The target is a PilZ domain-containing protein from Methylobacterium, possibly just one domain of it: MQEERRIEPRTDTLKTGRLLIPGKREMFFCLTHNLSARGAKIEVEDPMRVPDEFDLVATEGAAMLRCRVLWRIGTKIGVVFI

The starting binder is a nanobody, numbered sequentially rather than by an antibody scheme: QVQLQESGGGLVQPGGSLRLSCAASGRTISGYVASWFRQAPGKEREFVAVAPGSGQDNFYADSVQGRFTVSRDDAKNTVYLQMNSLKPEDTAVYYCAIKTARLSTNEYQYWGQGTQVTVSS

Here is the predicted structure of the unmutated complex.
Amino acid sequence: MQEERRIEPRTDTLKTGRLLIPGKREMFFCLTHNLSARGAKIEVEDPMRVPDEFDLVATEGAAMLRCRVLWRIGTKIGVVFI
Amino acid sequence: QVQLQESGGGLVQPGGSLRLSCAASGRTISGYVASWFRQAPGKEREFVAVAPGSGQDNFYADSVQGRFTVSRDDAKNTVYLQMNSLKPEDTAVYYCAIKTARLSTNEYQYWGQGTQVTVSS
């Protein structure tokens, strides 16, 4: 039988991250949800400032990942790593 | 061009379940982000759920989290919305919509005509 349910996938990936906007020298705090090898859900204070592609440090000390936005709903942004 | 056709709506009692389908024709939905929206009488259309595809996690409006499940079958070119534990507040016309995954805006390119869901207390 295939196991399709993760016991605690959302709480396991809720971490403080940093979002870097290409062409700017500033970083913004975000919350990273549902982090996987392929993408993440990110929560930010001002999603209007997030461009269609940006760089993410998903958790403290993690490598920088280039993201493409798939959707924006309220303060939350779904991304795929490219 | 793509045409989307919703089905599966109807009248249901509170606590009941319905499964909506959205069949796409004209091109494959592979490479598209698919979403469900709804519009209740006298209200603005609101987001319900998104299935981005390509192994990315789905996302839900707070009002339906834990009760609704969006899924897709790209081989059948169809998007689904399983609605459980329905409440009178879920009464609305439900629309499916898709946009190419390369567009990051929330402007969906193709919309279905909608299917009515009525939850009668």

The site lies mostly on strands, which contribute the target's Gly39, Lys41, Arg68 through Ile73, Lys76, Val79 and Val80. Loops add Asn34, Ser36, Arg38 and Asp52. All structures and effects on binding here are presumably reasonable guesses from computation, not measurements. Each step makes one change to the template, meaning the best design so far.

We begin in CDR2 with arginine in place of Val50, which rests on the target's Trp71. With arginine introduced, predicted affinity falls. The variant cannot be placed reliably on the target; a long, charged chain probably suits this nonpolar contact poorly.

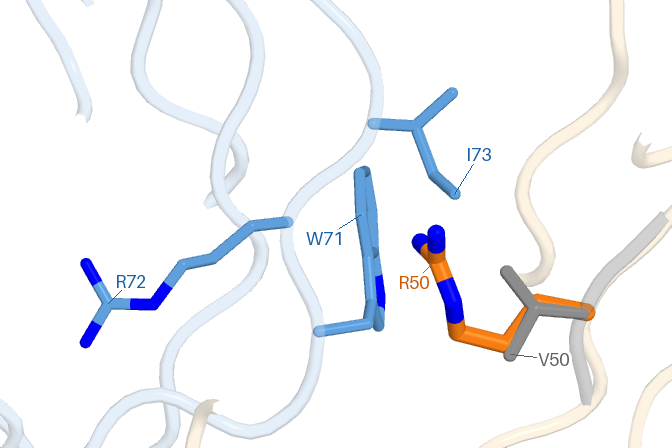
Arginine in place of Val50 near target Trp71, Arg72 and Ile73, with the old side chain gray, the new orange and target residues blue. Here and below, any dashes link polar atoms that lie close in one sampled model; a bond that most other predictions lack is treated as absent in the text.

Next comes leucine in place of Ala101, a CDR3 residue that grazes the target's Arg68, Val69 and Leu70. The change produces weaker predicted binding. No dependable pose emerges, perhaps because there is little room beside the strand.

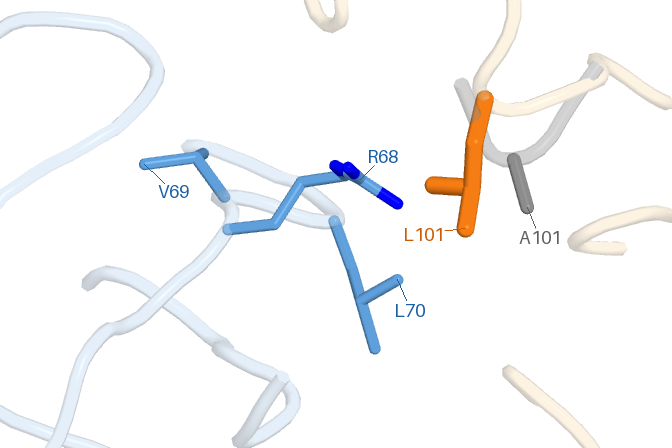
Leucine in place of Ala101, with target Arg68, Val69 and Leu70.

Now take valine in place of Phe59, whose ring in CDR2 lies against the target's Lys41, Trp71, Ile73 and Lys76. This binder is expected to engage less tightly than the template. Its placement is uncertain, but valine is plausibly too short to span those residues.

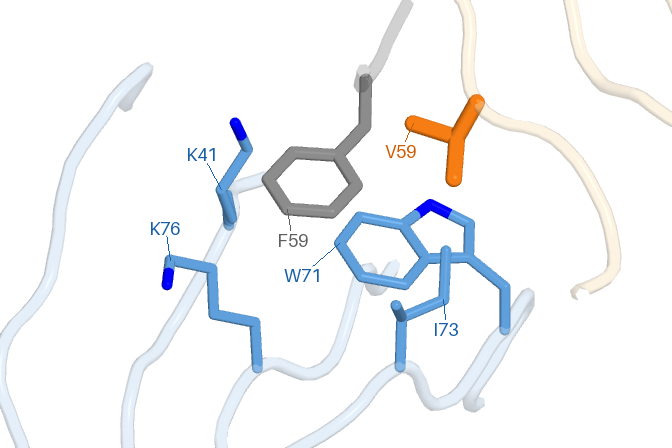
Valine in place of Phe59, with target Lys41, Trp71, Ile73 and Lys76.

Phenylalanine in place of Lys99 alters a CDR3 side chain that hydrogen-bonds to the backbone of the target's Leu70. In the prediction, the change seems to hurt. The complex is left unresolved, though we know phenylalanine's ring cannot donate that bond.

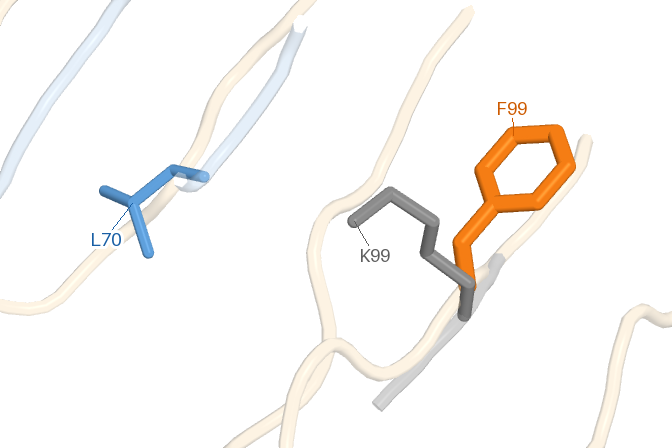
Phenylalanine in place of Lys99, with target Leu70.

Consider proline in place of Gly55, which only brushes the target's Arg38 from CDR2. With proline introduced, modelled affinity drops. There is no trustworthy pose to inspect; proline may forbid a backbone shape that glycine allows.

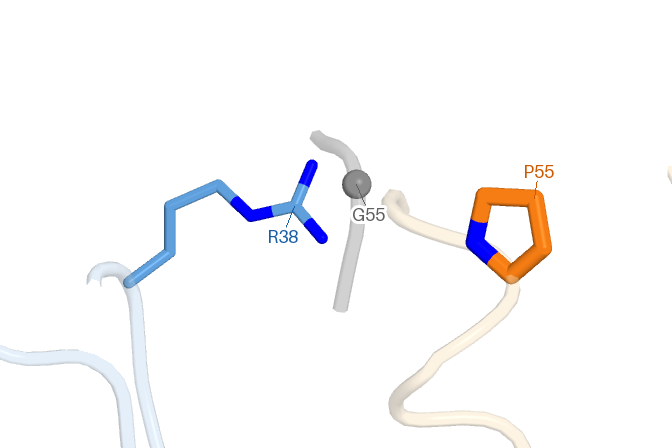
Proline in place of Gly55, with target Arg38.

Next door we try arginine in place of Gln56, which leans on the target's Arg38 and hydrogen-bonds to its backbone. The result is weaker computed binding. The arrangement is again uncertain, and repulsion between the two arginines is a reasonable guess.

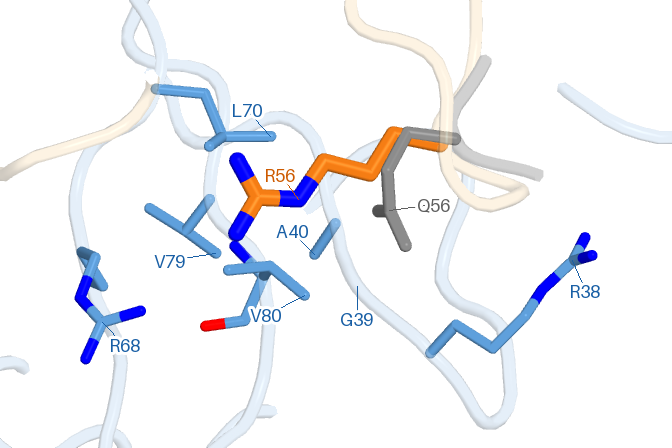
Arginine in place of Gln56, with target residues including Arg38, Leu70 and Val80.

Histidine in place of Phe59 revisits the ring that meets the target's Lys41, Trp71, Ile73 and Lys76. This binder is predicted to engage more tightly, and it becomes the template. Histidine keeps those contacts and hydrogen-bonds to Lys41, as does the backbone of binder Asn58. A flat ring with a polar edge apparently suits this mixed surface.

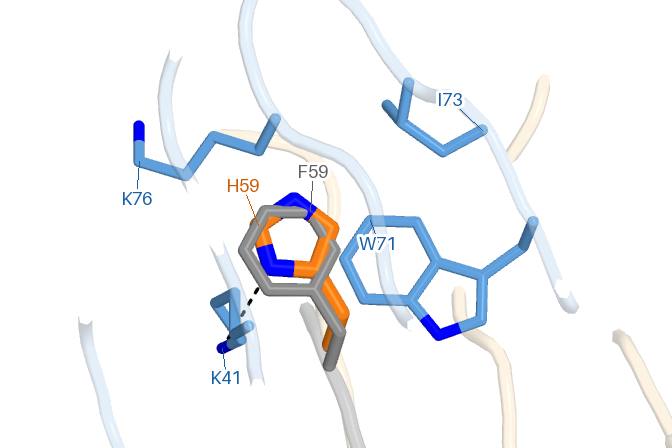
Histidine in place of Phe59, with target Lys41, Trp71, Ile73 and Lys76.

In CDR3 we put valine in place of Ser104, which sits against the target's Asp52 and hydrogen-bonds to the backbones of Asp52 and Val69. The change seems to hurt predicted binding. No convincing pose results, but valine lacks the hydroxyl those bonds need.

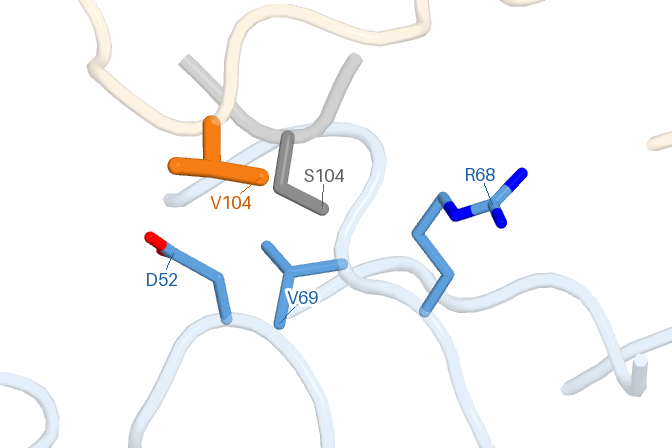
Valine in place of Ser104, with target Asp52, Arg68 and Val69.

Threonine in place of Ser104 adds a methyl group to the same backbone-binding residue. With it introduced, computed affinity declines. Threonine touches the target's Asp52 and bonds to its side chain, but both backbone bonds disappear. The methyl may keep the hydroxyl from settling against the strand.

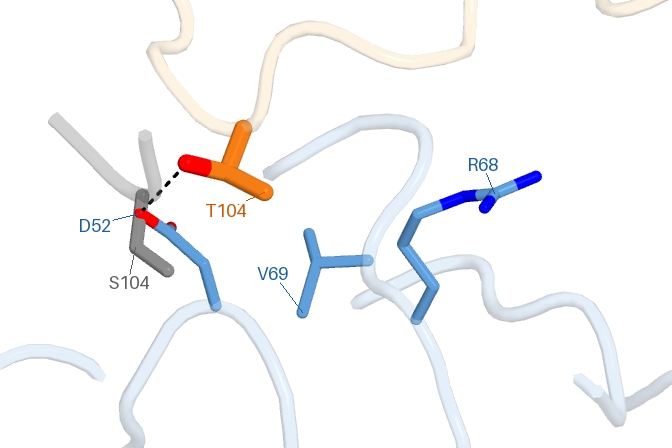
Threonine in place of Ser104, with target Asp52, Arg68 and Val69.

Next is leucine in place of Gln56, the hydrogen-bond partner of the target's Arg38 backbone. This produces tighter predicted binding and is carried forward. Leucine nestles against the target's Arg38, Gly39 and Val80, while the backbone of binder Arg102 gains a bond to target Arg68. Nonpolar packing seems to outweigh the surrendered hydrogen bond.

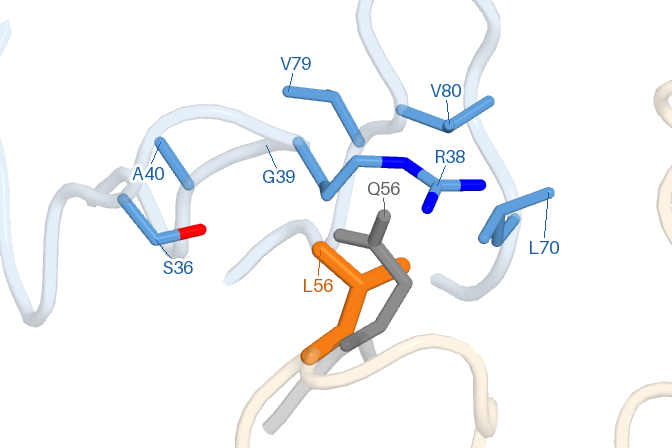
Leucine in place of Gln56, with target residues including Arg38, Gly39 and Val80.

With tyrosine in place of Ser104, we return to the contact with the target's Asp52 and Val69. This binder is modelled as engaging less tightly than the template. Tyrosine hardly reaches Asp52, serine's bonds vanish, and binder Arg102 loses its bond to target Arg68. The ring is probably too large to fit.

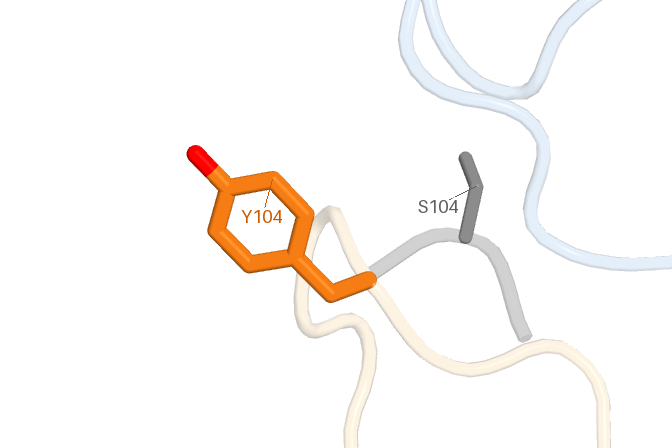
Tyrosine in place of Ser104, with no target residue near enough to draw.

Tyrosine in place of Leu56 enlarges the side chain lying on the target's Arg38, Gly39 and Val80. The change seems to hurt badly in the prediction. Tyrosine meets Arg38, Leu70 and Val80, but the binder shifts, and its Arg102 and Ser104 lose their bonds to target Arg68 and Val69. Extra bulk in CDR2 may thus unseat CDR3.

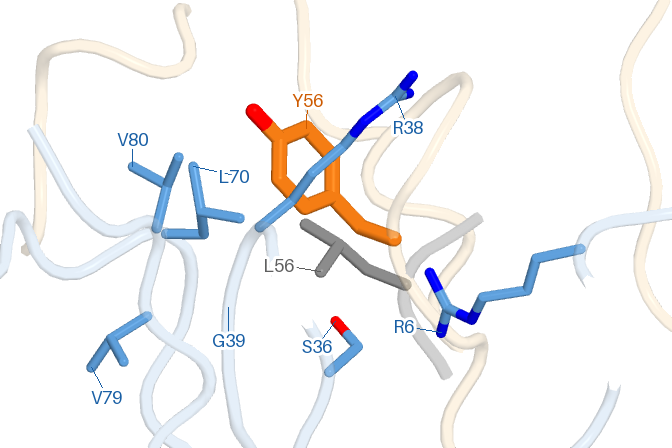
Tyrosine in place of Leu56, with target residues including Arg38, Leu70 and Val80.

Aspartate in place of Ser104 brings a charge to the position that bonds with the target's Asp52 and Val69 backbones. With aspartate introduced, predicted affinity decreases. It lies close to the equally negative Asp52, which likely repels it, and the bond from binder Arg102 to target Arg68 is lost.

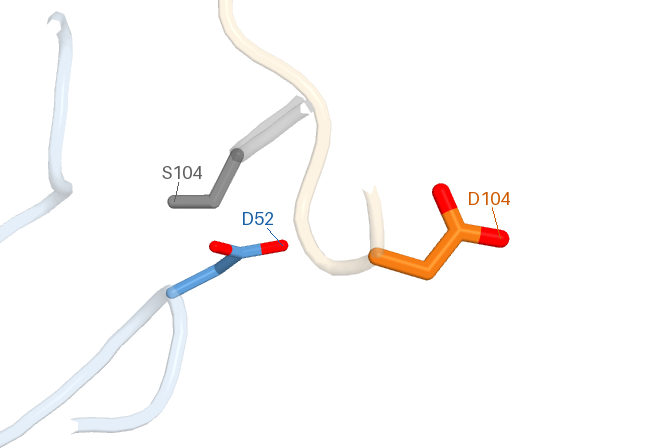
Aspartate in place of Ser104, with target Asp52.

Also in CDR3, we put tyrosine in place of Leu103, which just skims the target's Arg68. This yields tighter computed binding and a new template. Tyrosine's contact is equally faint, though binder Ser104 switches its bond from the backbone of target Asp52 to the side chain. These contacts do not clearly explain the gain.

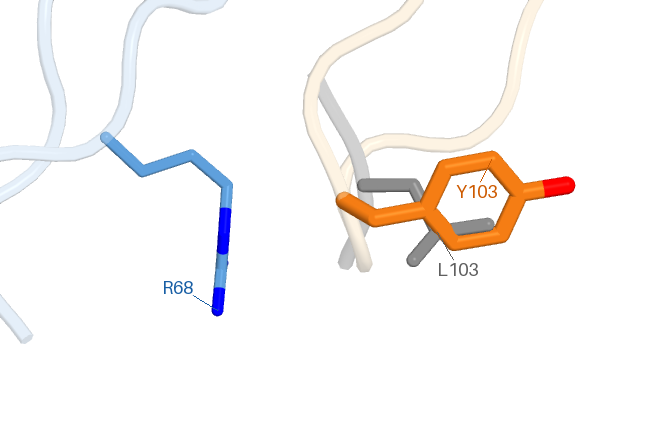
Tyrosine in place of Leu103, with target Arg68.

Valine in place of Leu56 shortens the residue covering the target's Arg38, Gly39 and Val80. This binder is expected to engage far less tightly than the template. Valine touches Leu70 and Val80 but leaves Arg38 and Gly39. Binder His59 also parts from target Lys76, and Ser104 loses its bond to target Val69. Leucine's length and shape evidently matter, beyond its being nonpolar.

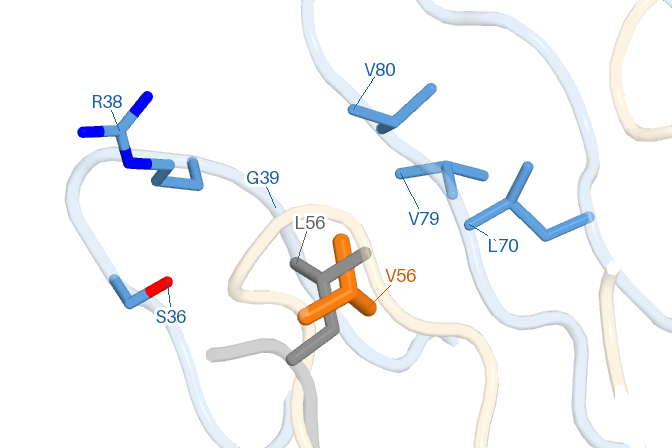
Valine in place of Leu56, with target residues including Arg38, Gly39, Leu70 and Val80.

Phenylalanine in place of Tyr103 removes the hydroxyl from a ring in faint contact with the target's Arg68. The change seems to do little to predicted binding, and the template keeps tyrosine. The light contact persists, suggesting that the hydroxyl is dispensable.

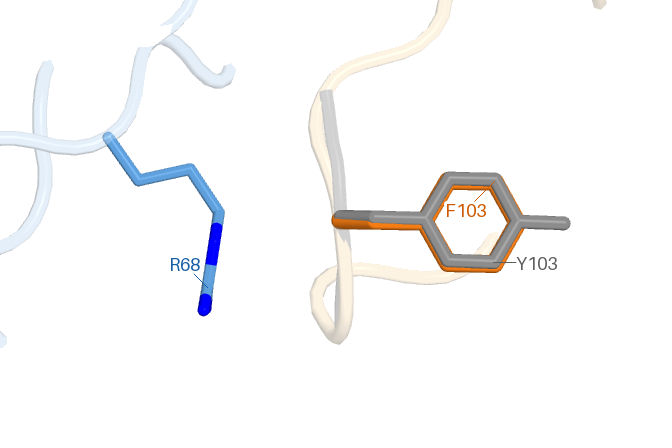
Phenylalanine in place of Tyr103, with target Arg68.

In CDR1 we try isoleucine in place of Val33, which presses on the target's Leu70. With isoleucine introduced, modelled affinity falls sharply. Leu70 is still touched, but the binder moves: its Pro52 leaves target Trp71, and its Ala101 and Arg102 lose their backbone bonds to target Arg68. One extra carbon probably overfills a snug contact.

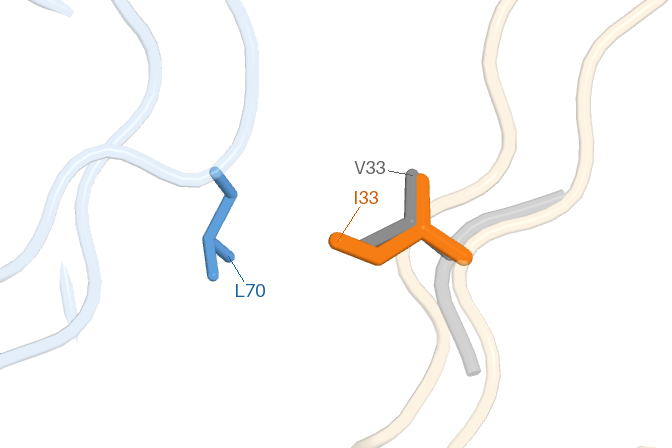
Isoleucine in place of Val33, with target Leu70.

Glutamate in place of Asn58 alters a CDR2 residue whose backbone hydrogen-bonds to the target's Lys41. Predicted binding is essentially unaltered, and the template keeps asparagine. The bond survives, presumably because it does not involve the binder's side chain.

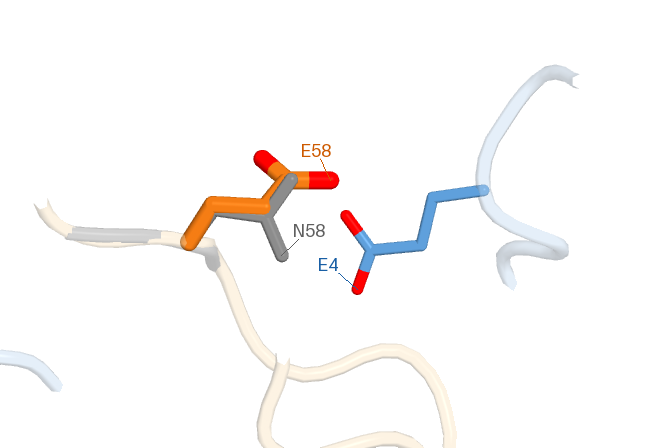
Glutamate in place of Asn58, with target Glu4.

The best design overall carries histidine in place of Phe59, leucine in place of Gln56 and tyrosine in place of Leu103. Its interface is modelled with confidence, and its predicted binding is far better than at the start: QVQLQESGGGLVQPGGSLRLSCAASGRTISGYVASWFRQAPGKEREFVAVAPGSGLDNHYADSVQGRFTVSRDDAKNTVYLQMNSLKPEDTAVYYCAIKTARYSTNEYQYWGQGTQVTVSS

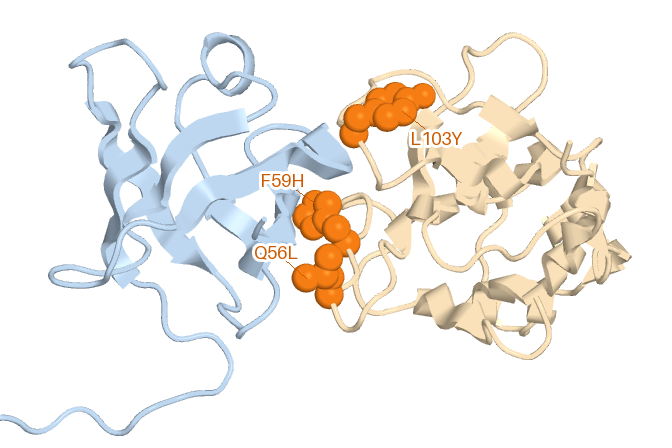
The final complex, with the target pale blue, the binder pale orange and the changed side chains as orange spheres.

The predictions favor closely fitted nonpolar contacts supported by hydrogen bonds. The binder's Val33 covers target Leu70, its Val50 and Pro52 cover Trp71, and its Phe47 covers Ile73. Leucine at binder position 56 suits the target's Arg38, Gly39 and Val80, while histidine at 59 combines ring packing with a bond to target Lys41.

In CDR3, they favor Lys99 bonding to the target's Leu70 backbone, a small residue at 101, and serine at 104 bonding to target Asp52 and Val69. Either aromatic ring tried serves at 103. The backbones of binder residues 54, 58, 101 and 102 hold the target's Arg38, Lys41 and Arg68, and binder Asp57 bonds to target Asn34.

They disfavor added bulk at binder positions 33, 101 and 104, valine or tyrosine at 56, valine at 59, proline at 55, arginine at 50 or 56, and a negative charge beside the target's Asp52.